# Fitting a minibinder to the glutamate mutase sigma subunit

This site on an archaeal glutamate mutase sigma subunit poses a mixed chemical problem. Nonpolar side chains lie beside histidines, glutamates and loops with exposed backbone, so a binder faces oily, charged and hydrogen-bonding surfaces all at once.

Target sequence: MSATDPTVVLGTIGSDAHAVGITLLDHALREAGFTVHNLGAQTAKTEFATAAADHDADAVLVSSLYGHAQQDCAGLHDQLAAAGVDATTVVGGNLAVGQTDFETVKQRFEEMGFDRVFSAQTGFEAVVDAVKTELDVDERSPTTTTLGA

Starting binder, a helical protein of 65 residues: PSYSSLKDLTKEQLRIALRVNEKFMEEYGITINEATEAIADAVEKGEFSSEETLEKYVRRYLKNR

The predicted pose of the binder on its target:
């Protein structure tokens, strides 16, 4: 059982320059009691792996908005394993290409090793709640009291 | 280097941005990409003096896209 606040590494993968979504998610995670290492946009797979190892990340959250997610994320789990990272992995954003239905997209990313895959219609609160569930945060002694809206 | 001007916002402004983002995703049935682009444009243009100002700007942005 971790004795510290859950730690998350977050970024937008590949050549994707979008940083707005990860900035909002960064804030939402911090408000929920996470320690966040936001790598920003245009983050390489090796950067995710290095940061996750350096910070003993409990989770790695990957955003992709340009529609290249499948190609960009290929090999990420191999990089994490090579770095000795045993973290929950999550991917979201605009993952679909064309009219591919979400269940097909979800299965592809789960086959890569992702523990949670979110559709482009998933809001930030739902992402934070899912990460809490994956990391069993609600059964920890809270270091920050979360007040309801 | 910063890839988002949102890093300059206060905690309260970020909470407002999150609320507006979630509201407009639901109301317009738009993707997170579309909602965050609208919010980013509002912040860049300085159209964020209140929640009401942000909402009006985002609504106009989405109408004109």
């Amino acid at each position: 059982m971790s004795a510290t606040d859950p730690t998350v590494v977050l970024g937008t993968i590949g050549s994707d320059a979008h940083a707005v979504g990860i900035t909002l998610l960064d804030h939402a995670l911090r408000e929920a009691g996470f320690t966040v290492h936001n790598l920003g946009a245009q983050t390489a797979k090796t950067e995710f792996a290095t940061a996750a190892a350096d910070h003993d990340a409990d989770a790695v959250l990957v955003s992709s908005l340009y529609g290249h997610a499948q190609q960009d994320c290929a090999g990420l789990h191999d990089q994490l394993a090579a770095a000795g990272v045993d973290a929950t992995t999550v991917v979201g954003g605009n993952l679909a290409v064309g009219q591919t239905d979400f269940e097909t997209v979800k299965q592809r990313f789960e086959e890569m090793g992702f523990d949670r895959v979110f559709s482009a219609q998933t809001g930030f609160e739902a992402v934070v709640d899912a990460v809490k569930t994956e990391l069993d945060v609600d059964e920890r002694s809270p270091t920050t009291t979360t007040l309801g809206a | 280097p910063s890839y988002s001007s949102l890093k300059d916002l206060t905690k309260e402004q970020l909470r407002i941005a999150l609320r507006v983002n979630e509201k407009f995703m639901e109301e317009y049935g738009i993707t997170i990409n579309e909602a965050t682009e609208a919010i980013a444009d509002a912040v860049e243009k300085g159209e964020f003096s209140s929640e009401e100002t942000l909402e009006k700007y985002v609504r106009r942005y989405l109408k004109n896209r």

The structures and changes in binding described here all come from computation rather than measurement. Each design mutates the parent, meaning the best binder so far, and is compared with it.

## Helix 2 and its surroundings

Would you keep the p.Leu18Glu design or drop it?

Prediction: Drop it; binding suffers greatly. Binder Leu18, in helix 2, rests against target Ala28 and Phe124. With glutamate, no reliable bound arrangement emerges, probably because burying a charge against these nonpolar side chains is costly.

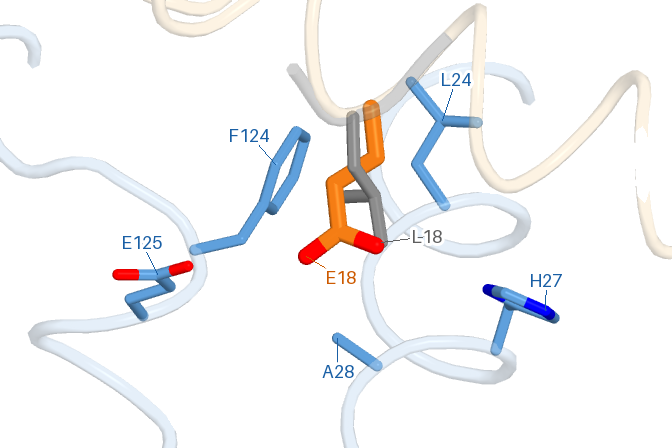
Binder p.Leu18Glu near target Ala28 and Phe124, with the old side chain gray, the new one orange and target residues blue. Only one of the repeated predictions is pictured each time, with dashes for its possible hydrogen bonds; the text follows the consensus of the predictions, so the two can differ.

Is the p.Ala17Gln design expected to lose affinity for the target?

Prediction: Yes, much affinity is lost. Binder Ala17, in helix 2, only grazes target Leu24, and the mutant cannot be placed with confidence. The longer, polar glutamine may lack room here.

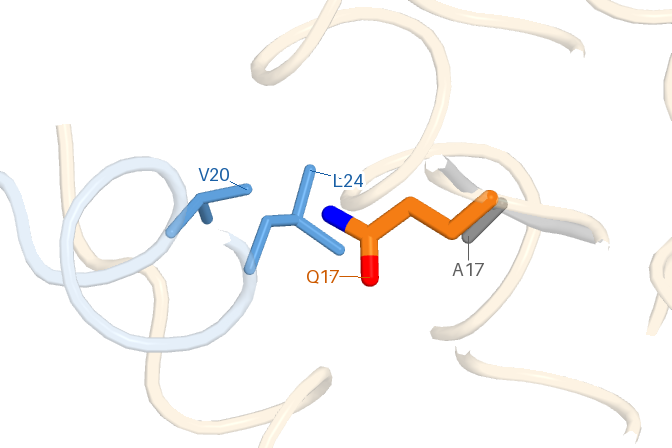
Binder p.Ala17Gln, laid onto the parent's pose, with target Val20 and Leu24.

I'm curious: does p.Asn21Trp leave the modelled target bound more firmly than the parent does?

Prediction: No, far less firmly. Binder Asn21, in helix 2, lies against target Leu24 and Phe124. Tryptophan leaves the binding geometry uncertain, perhaps because its double ring crowds this space.

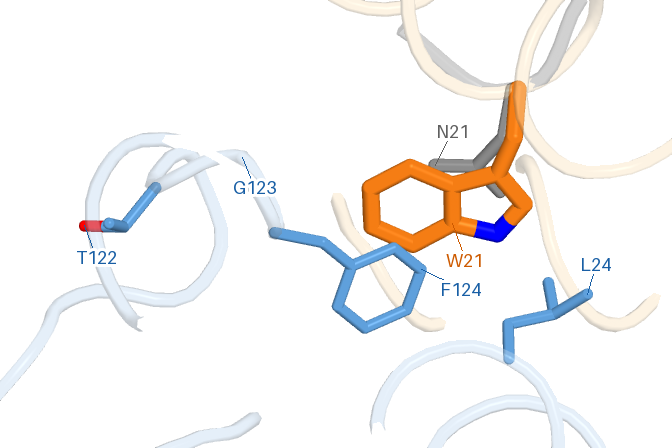
Binder p.Asn21Trp with target Leu24 and Phe124.

Would you keep or drop p.Leu14Val?

Prediction: Drop it; binding suffers. Both side chains meet target His27 from helix 2. Elsewhere, binder Tyr3 gains target Val20, but binder Asn21 loses target Leu24, and binder Glu22 loses target Gly123 and its hydrogen bond to the target's Phe124 backbone. The shorter valine may make the helix sit differently.

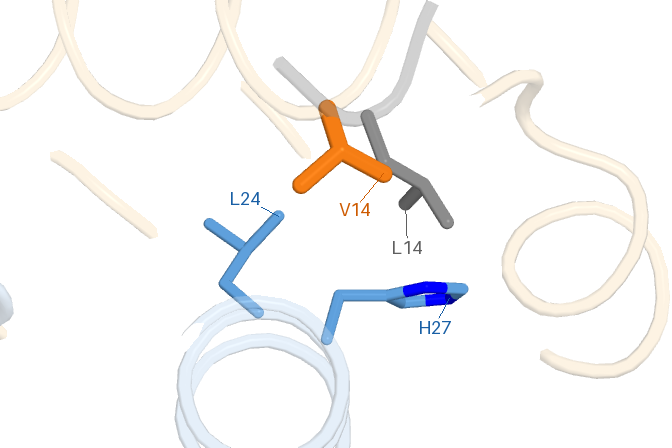
Binder p.Leu14Val with target Leu24 and His27.

Does the p.Asn21Met design lose predicted affinity?

Prediction: No, affinity is roughly preserved, and the parent stays. Binder Met21 keeps the contact with target Phe124 but not Leu24. A flexible chain seems to fit where rigid tryptophan does not.

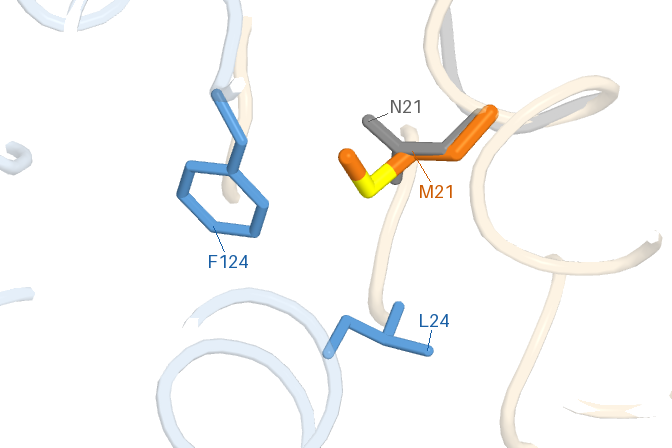
Binder p.Asn21Met with target Leu24 and Phe124.

I'd appreciate your insight: do you expect p.Lys7His with p.Asn33Tyr to hold the target more firmly?

Prediction: No, about as firmly, so neither is carried forward. In binder helix 1, His7 brushes target Thr23, where lysine has no lasting contact. In helix 3, binder Tyr33 keeps target Leu65 and adds His18, while binder Asn21 loses target Leu24. An added contact need not bring a net gain.

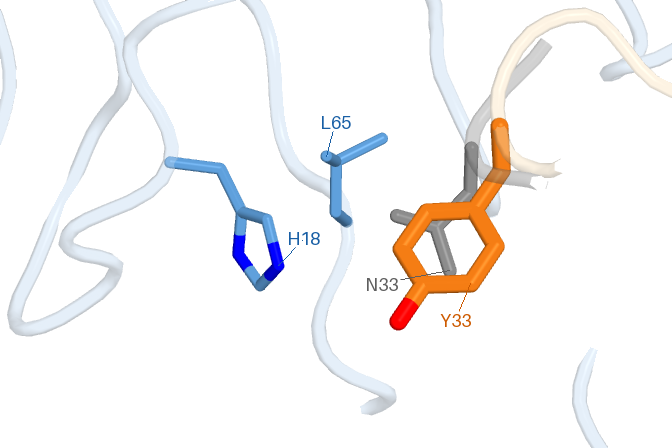
Binder p.Asn33Tyr with target His18 and Leu65.

Is p.Glu22Lys a mutation to keep or to drop?

Prediction: Keep it; binding improves, and this design becomes the parent. Binder Glu22, in helix 2, touches target Gly123 and hydrogen-bonds to the Phe124 backbone, but sits near the target's negatively charged Glu125. Lysine trades those contacts for a salt bridge with Glu125, and replacing repulsion with attraction probably explains the gain. Binder Tyr3 and Ile32 also pick up target His18 and Gly123, respectively, while binder Asn21 loses target Leu24.

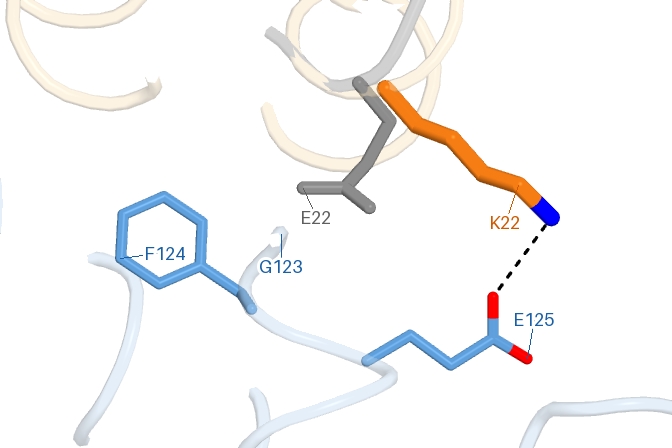
Binder p.Glu22Lys with target Gly123, Phe124 and Glu125.

Does pairing p.Leu14Phe with p.Asn21Glu cost computed affinity?

Prediction: Yes, affinity is lost. Binder Phe14 keeps target His27 and adds Leu24, and binder Glu21 still meets target Phe124. However, binder Tyr3, Lys11 and Leu18 lose target His18, His27 and Leu24, respectively. The ring may displace its neighbours, or the new charge may suit its nonpolar setting poorly.

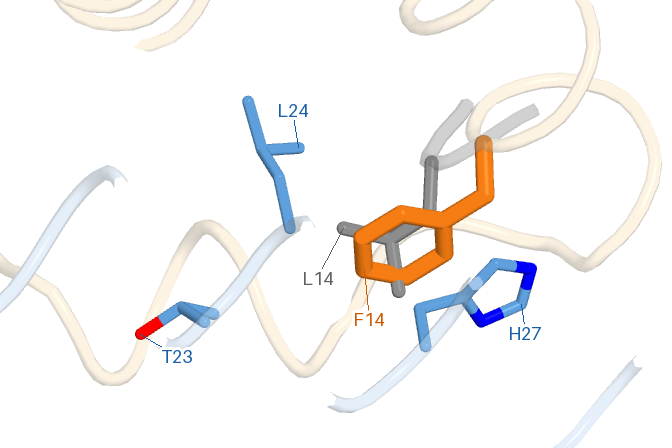
Binder p.Leu14Phe with target Thr23, Leu24 and His27.

## Helices 2 and 3 and the target loop

What do you think: do p.Lys11Asp and p.Ile32Arg together leave the modelled target more firmly bound?

Prediction: Yes, more firmly, and both enter the parent. Binder Asp11, in helix 2, touches target His27 as lysine does. In helix 3, binder Arg32 retains the backbone-to-backbone hydrogen bond with target Ala120 and the contacts with Gly123 and Phe124. It gives up packing against Ala120 but hydrogen-bonds to the backbone of target Ser119 and Thr122. Arginine's hydrogen-bond donors plausibly suit this loop, though this design cannot divide the credit between the mutations.

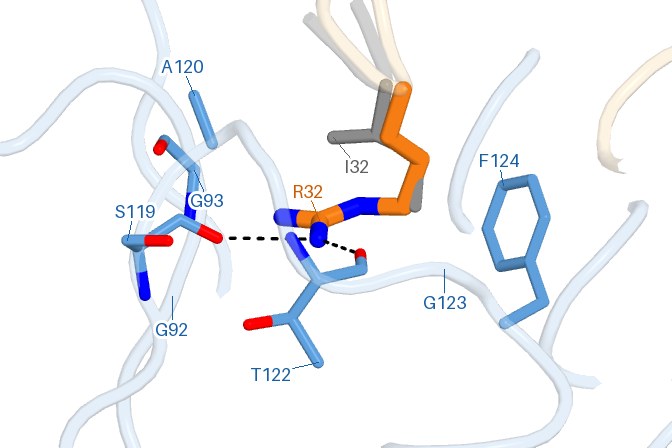
Binder p.Ile32Arg with target Ser119, Ala120 and Thr122.

Would you keep the p.Arg32Met design or drop it?

Prediction: Drop it; binding suffers. Binder Met32 preserves the backbone bond to target Ala120 and still meets Gly123 and Phe124, but the bonds to target Ser119 and Thr122 disappear. This suggests that arginine's polar tip matters.

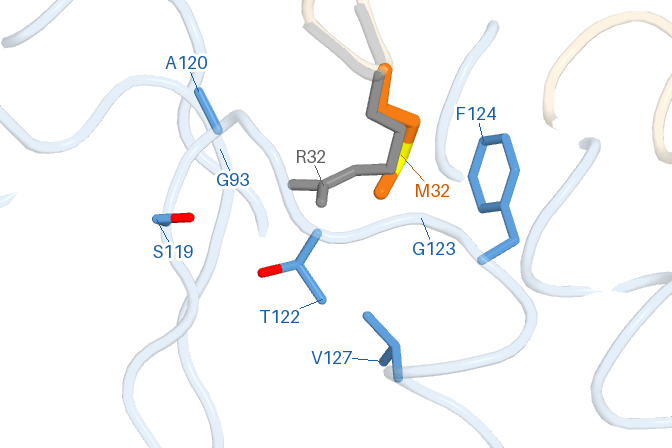
Binder p.Arg32Met with target Ser119, Ala120 and Thr122.

Is a design carrying p.Leu14Phe and p.Met25Glu expected to lose affinity?

Prediction: Yes, a great deal. In the parent's helix 2, Leu14 contacts target His27, and binder Met25 covers target Gln121 and Gly123. The mutant yields no trustworthy complex. A carboxylate against the loop may be costly, but neither mutation is tested alone.

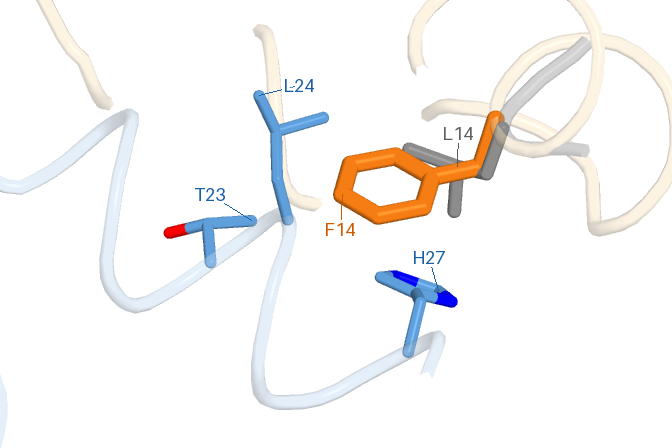
Binder p.Leu14Phe with target Thr23, Leu24 and His27.

I wonder, would you expect p.Leu18Ile to hold the target more firmly than the parent does?

Prediction: No, less firmly. Binder Ile18 keeps target Leu24 and Ala28 but exchanges Phe124 for His27, and binder Leu6 loses target Leu24. Since isoleucine and leucine are isomers, shape appears to matter here as well as oiliness.

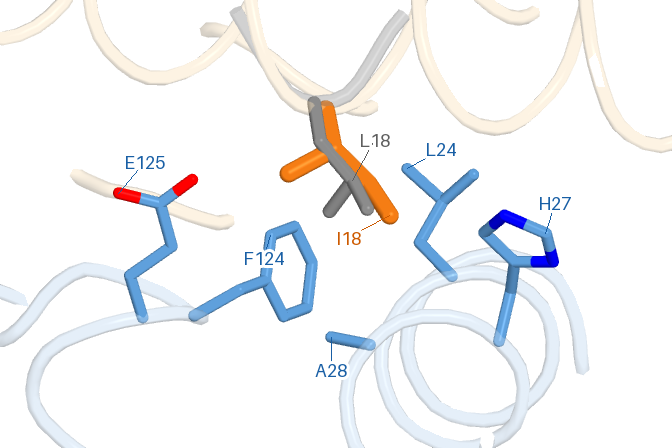
Binder p.Leu18Ile with target Leu24, His27, Ala28 and Phe124.

Would you keep or drop p.Ser4Pro combined with p.Arg32Met?

Prediction: Drop the pair; binding suffers. Binder position 4, in helix 1, has no persistent target contact with either residue. Binder Met32 rests against target Thr122 but again lacks the hydrogen bonds to Ser119 and Thr122, which could account for the loss.

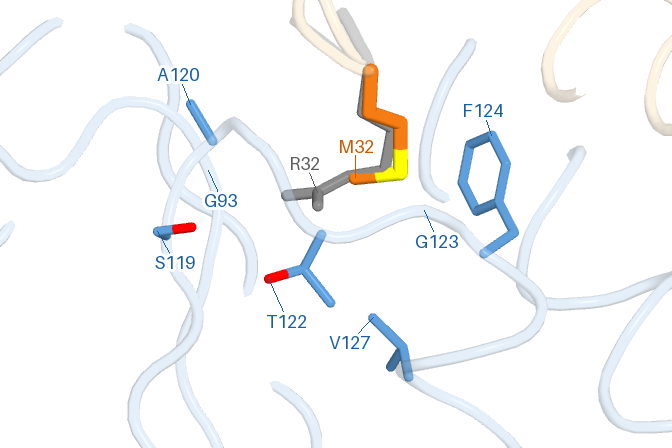
Binder p.Arg32Met with target Ser119, Thr122 and Phe124.

Does p.Leu14Arg with p.Ile30Phe lose modelled affinity?

Prediction: Yes, affinity is lost. Binder Arg14 keeps target His27 and adds Thr23, while binder loop position 30 loses its faint touch on target Gln121. Binder Ala17 gains target Leu24 as binder Leu6 loses it. Binder Arg32 also settles against target Ala120, and binder Asn33 hydrogen-bonds to the target's Gly93 backbone. These mixed changes offer no clear explanation.

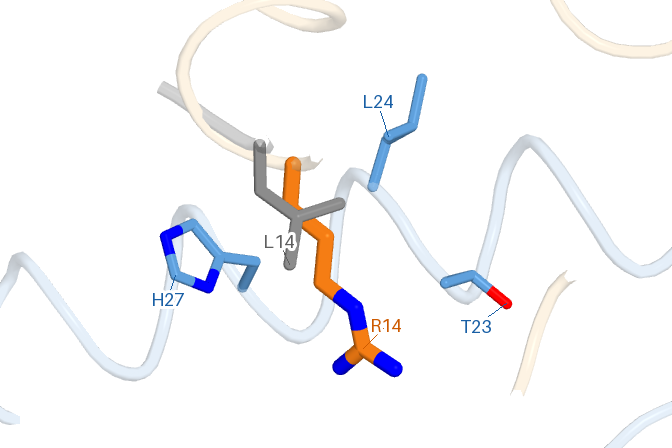
Binder p.Leu14Arg with target Thr23, Leu24 and His27.

## Across the three binder helices

I'd welcome your view: do p.Ser5Val and p.Thr31Ile make predicted binding firmer?

Prediction: No, it is about as firm, and the parent stays. Binder position 5, in helix 1, still skims target Val20, and binder loop position 31 still meets target Ala120. A new contact between binder Ser4 and target Ala19 brings no evident advantage.

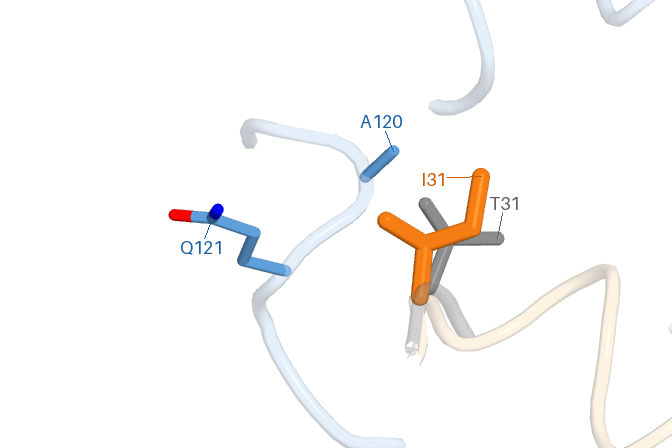
Binder p.Thr31Ile with target Ala120 and Gln121.

Would you keep p.Asp11Glu or drop it?

Prediction: Drop it; binding suffers. Glutamate carries the same charge on a chain one carbon longer, and both binder residues touch target His27. The contacts leave this result unexplained.

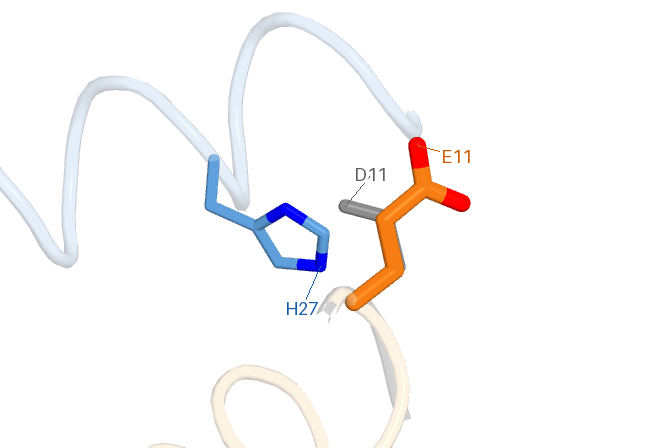
Binder p.Asp11Glu with target His27.

Does the p.Arg32Thr design lose computed affinity?

Prediction: Yes, affinity is lost. Binder Thr32 still bonds to the backbone of target Ala120 and Thr122 and touches Phe124, but loses target Ser119 and Gly123. Binder Tyr3 gains target Val20. Threonine is probably too short to span the loop as arginine does.

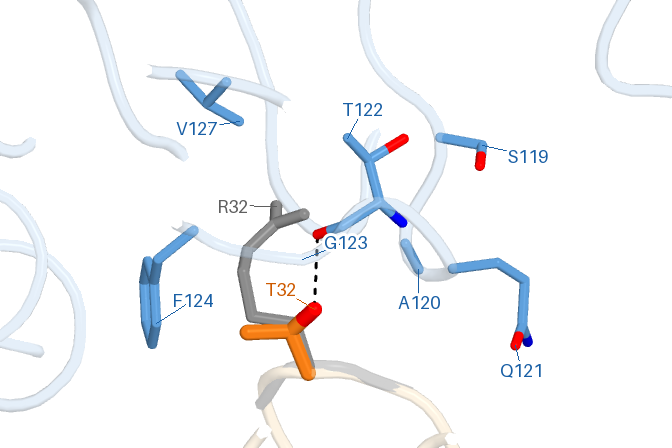
Binder p.Arg32Thr with target Ser119, Ala120, Thr122 and Gly123.

I'm curious: does p.Leu6Phe leave the modelled target bound more firmly?

Prediction: Yes, more firmly, and this design becomes the parent. In helix 1, binder Leu6 lies against target Val20 and Leu24. Phenylalanine keeps both and reaches target Thr23, so its broad ring probably covers more of this largely nonpolar surface.

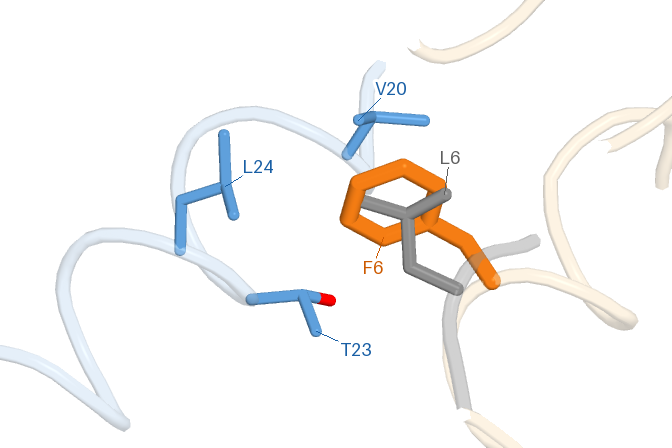
Binder p.Leu6Phe with target Val20, Thr23 and Leu24.

Is p.Leu18Val one to keep or to drop?

Prediction: Drop it; binding suffers. Binder Val18 retains target Leu24 and meets Glu125, but loses Ala28 and Phe124. A new backbone hydrogen bond between binder Arg15 and target His27 apparently cannot make up for the lost nonpolar packing.

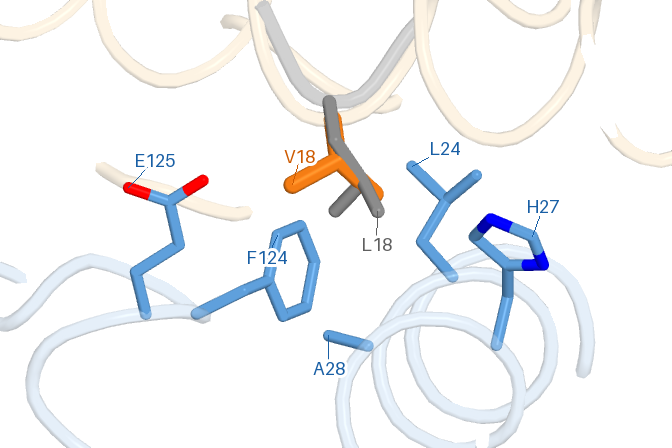
Binder p.Leu18Val with target Leu24, Ala28, Phe124 and Glu125.

## The whole interface

The best design carries p.Leu6Phe, p.Lys11Asp, p.Glu22Lys and p.Ile32Arg. It is predicted to bind far better than the starting binder, with a confidently modelled interface.

Final sequence: PSYSSFKDLTDEQLRIALRVNKKFMEEYGITRNEATEAIADAVEKGEFSSEETLEKYVRRYLKNR

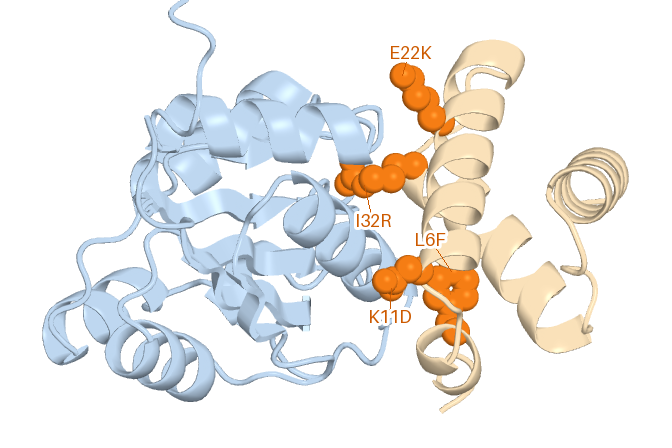
The final complex, with the target pale blue, the binder pale orange and side chains that differ from the start as orange spheres.

The predictions favor well-fitted nonpolar side chains against the target's helices: phenylalanine at binder position 6 over target Val20, Thr23 and Leu24, and leucine at 18 against target Leu24, Ala28 and Phe124. Beside target His27, they favor binder Leu14, and aspartate over glutamate at 11. They also favor positive side chains with specific partners: binder Lys22 for target Glu125, and binder Arg32 for the backbone of target Ser119 and Thr122. Binder Arg15 pairs with target Glu31 and binder Met25 covers the target loop, though neither contribution is isolated.

The same predictions argue against a charged or beta-branched residue at binder position 18, glutamine at 17, tryptophan at 21, an acid at 22, and a side chain at 32 that lacks either arginine's reach or its hydrogen-bond donors.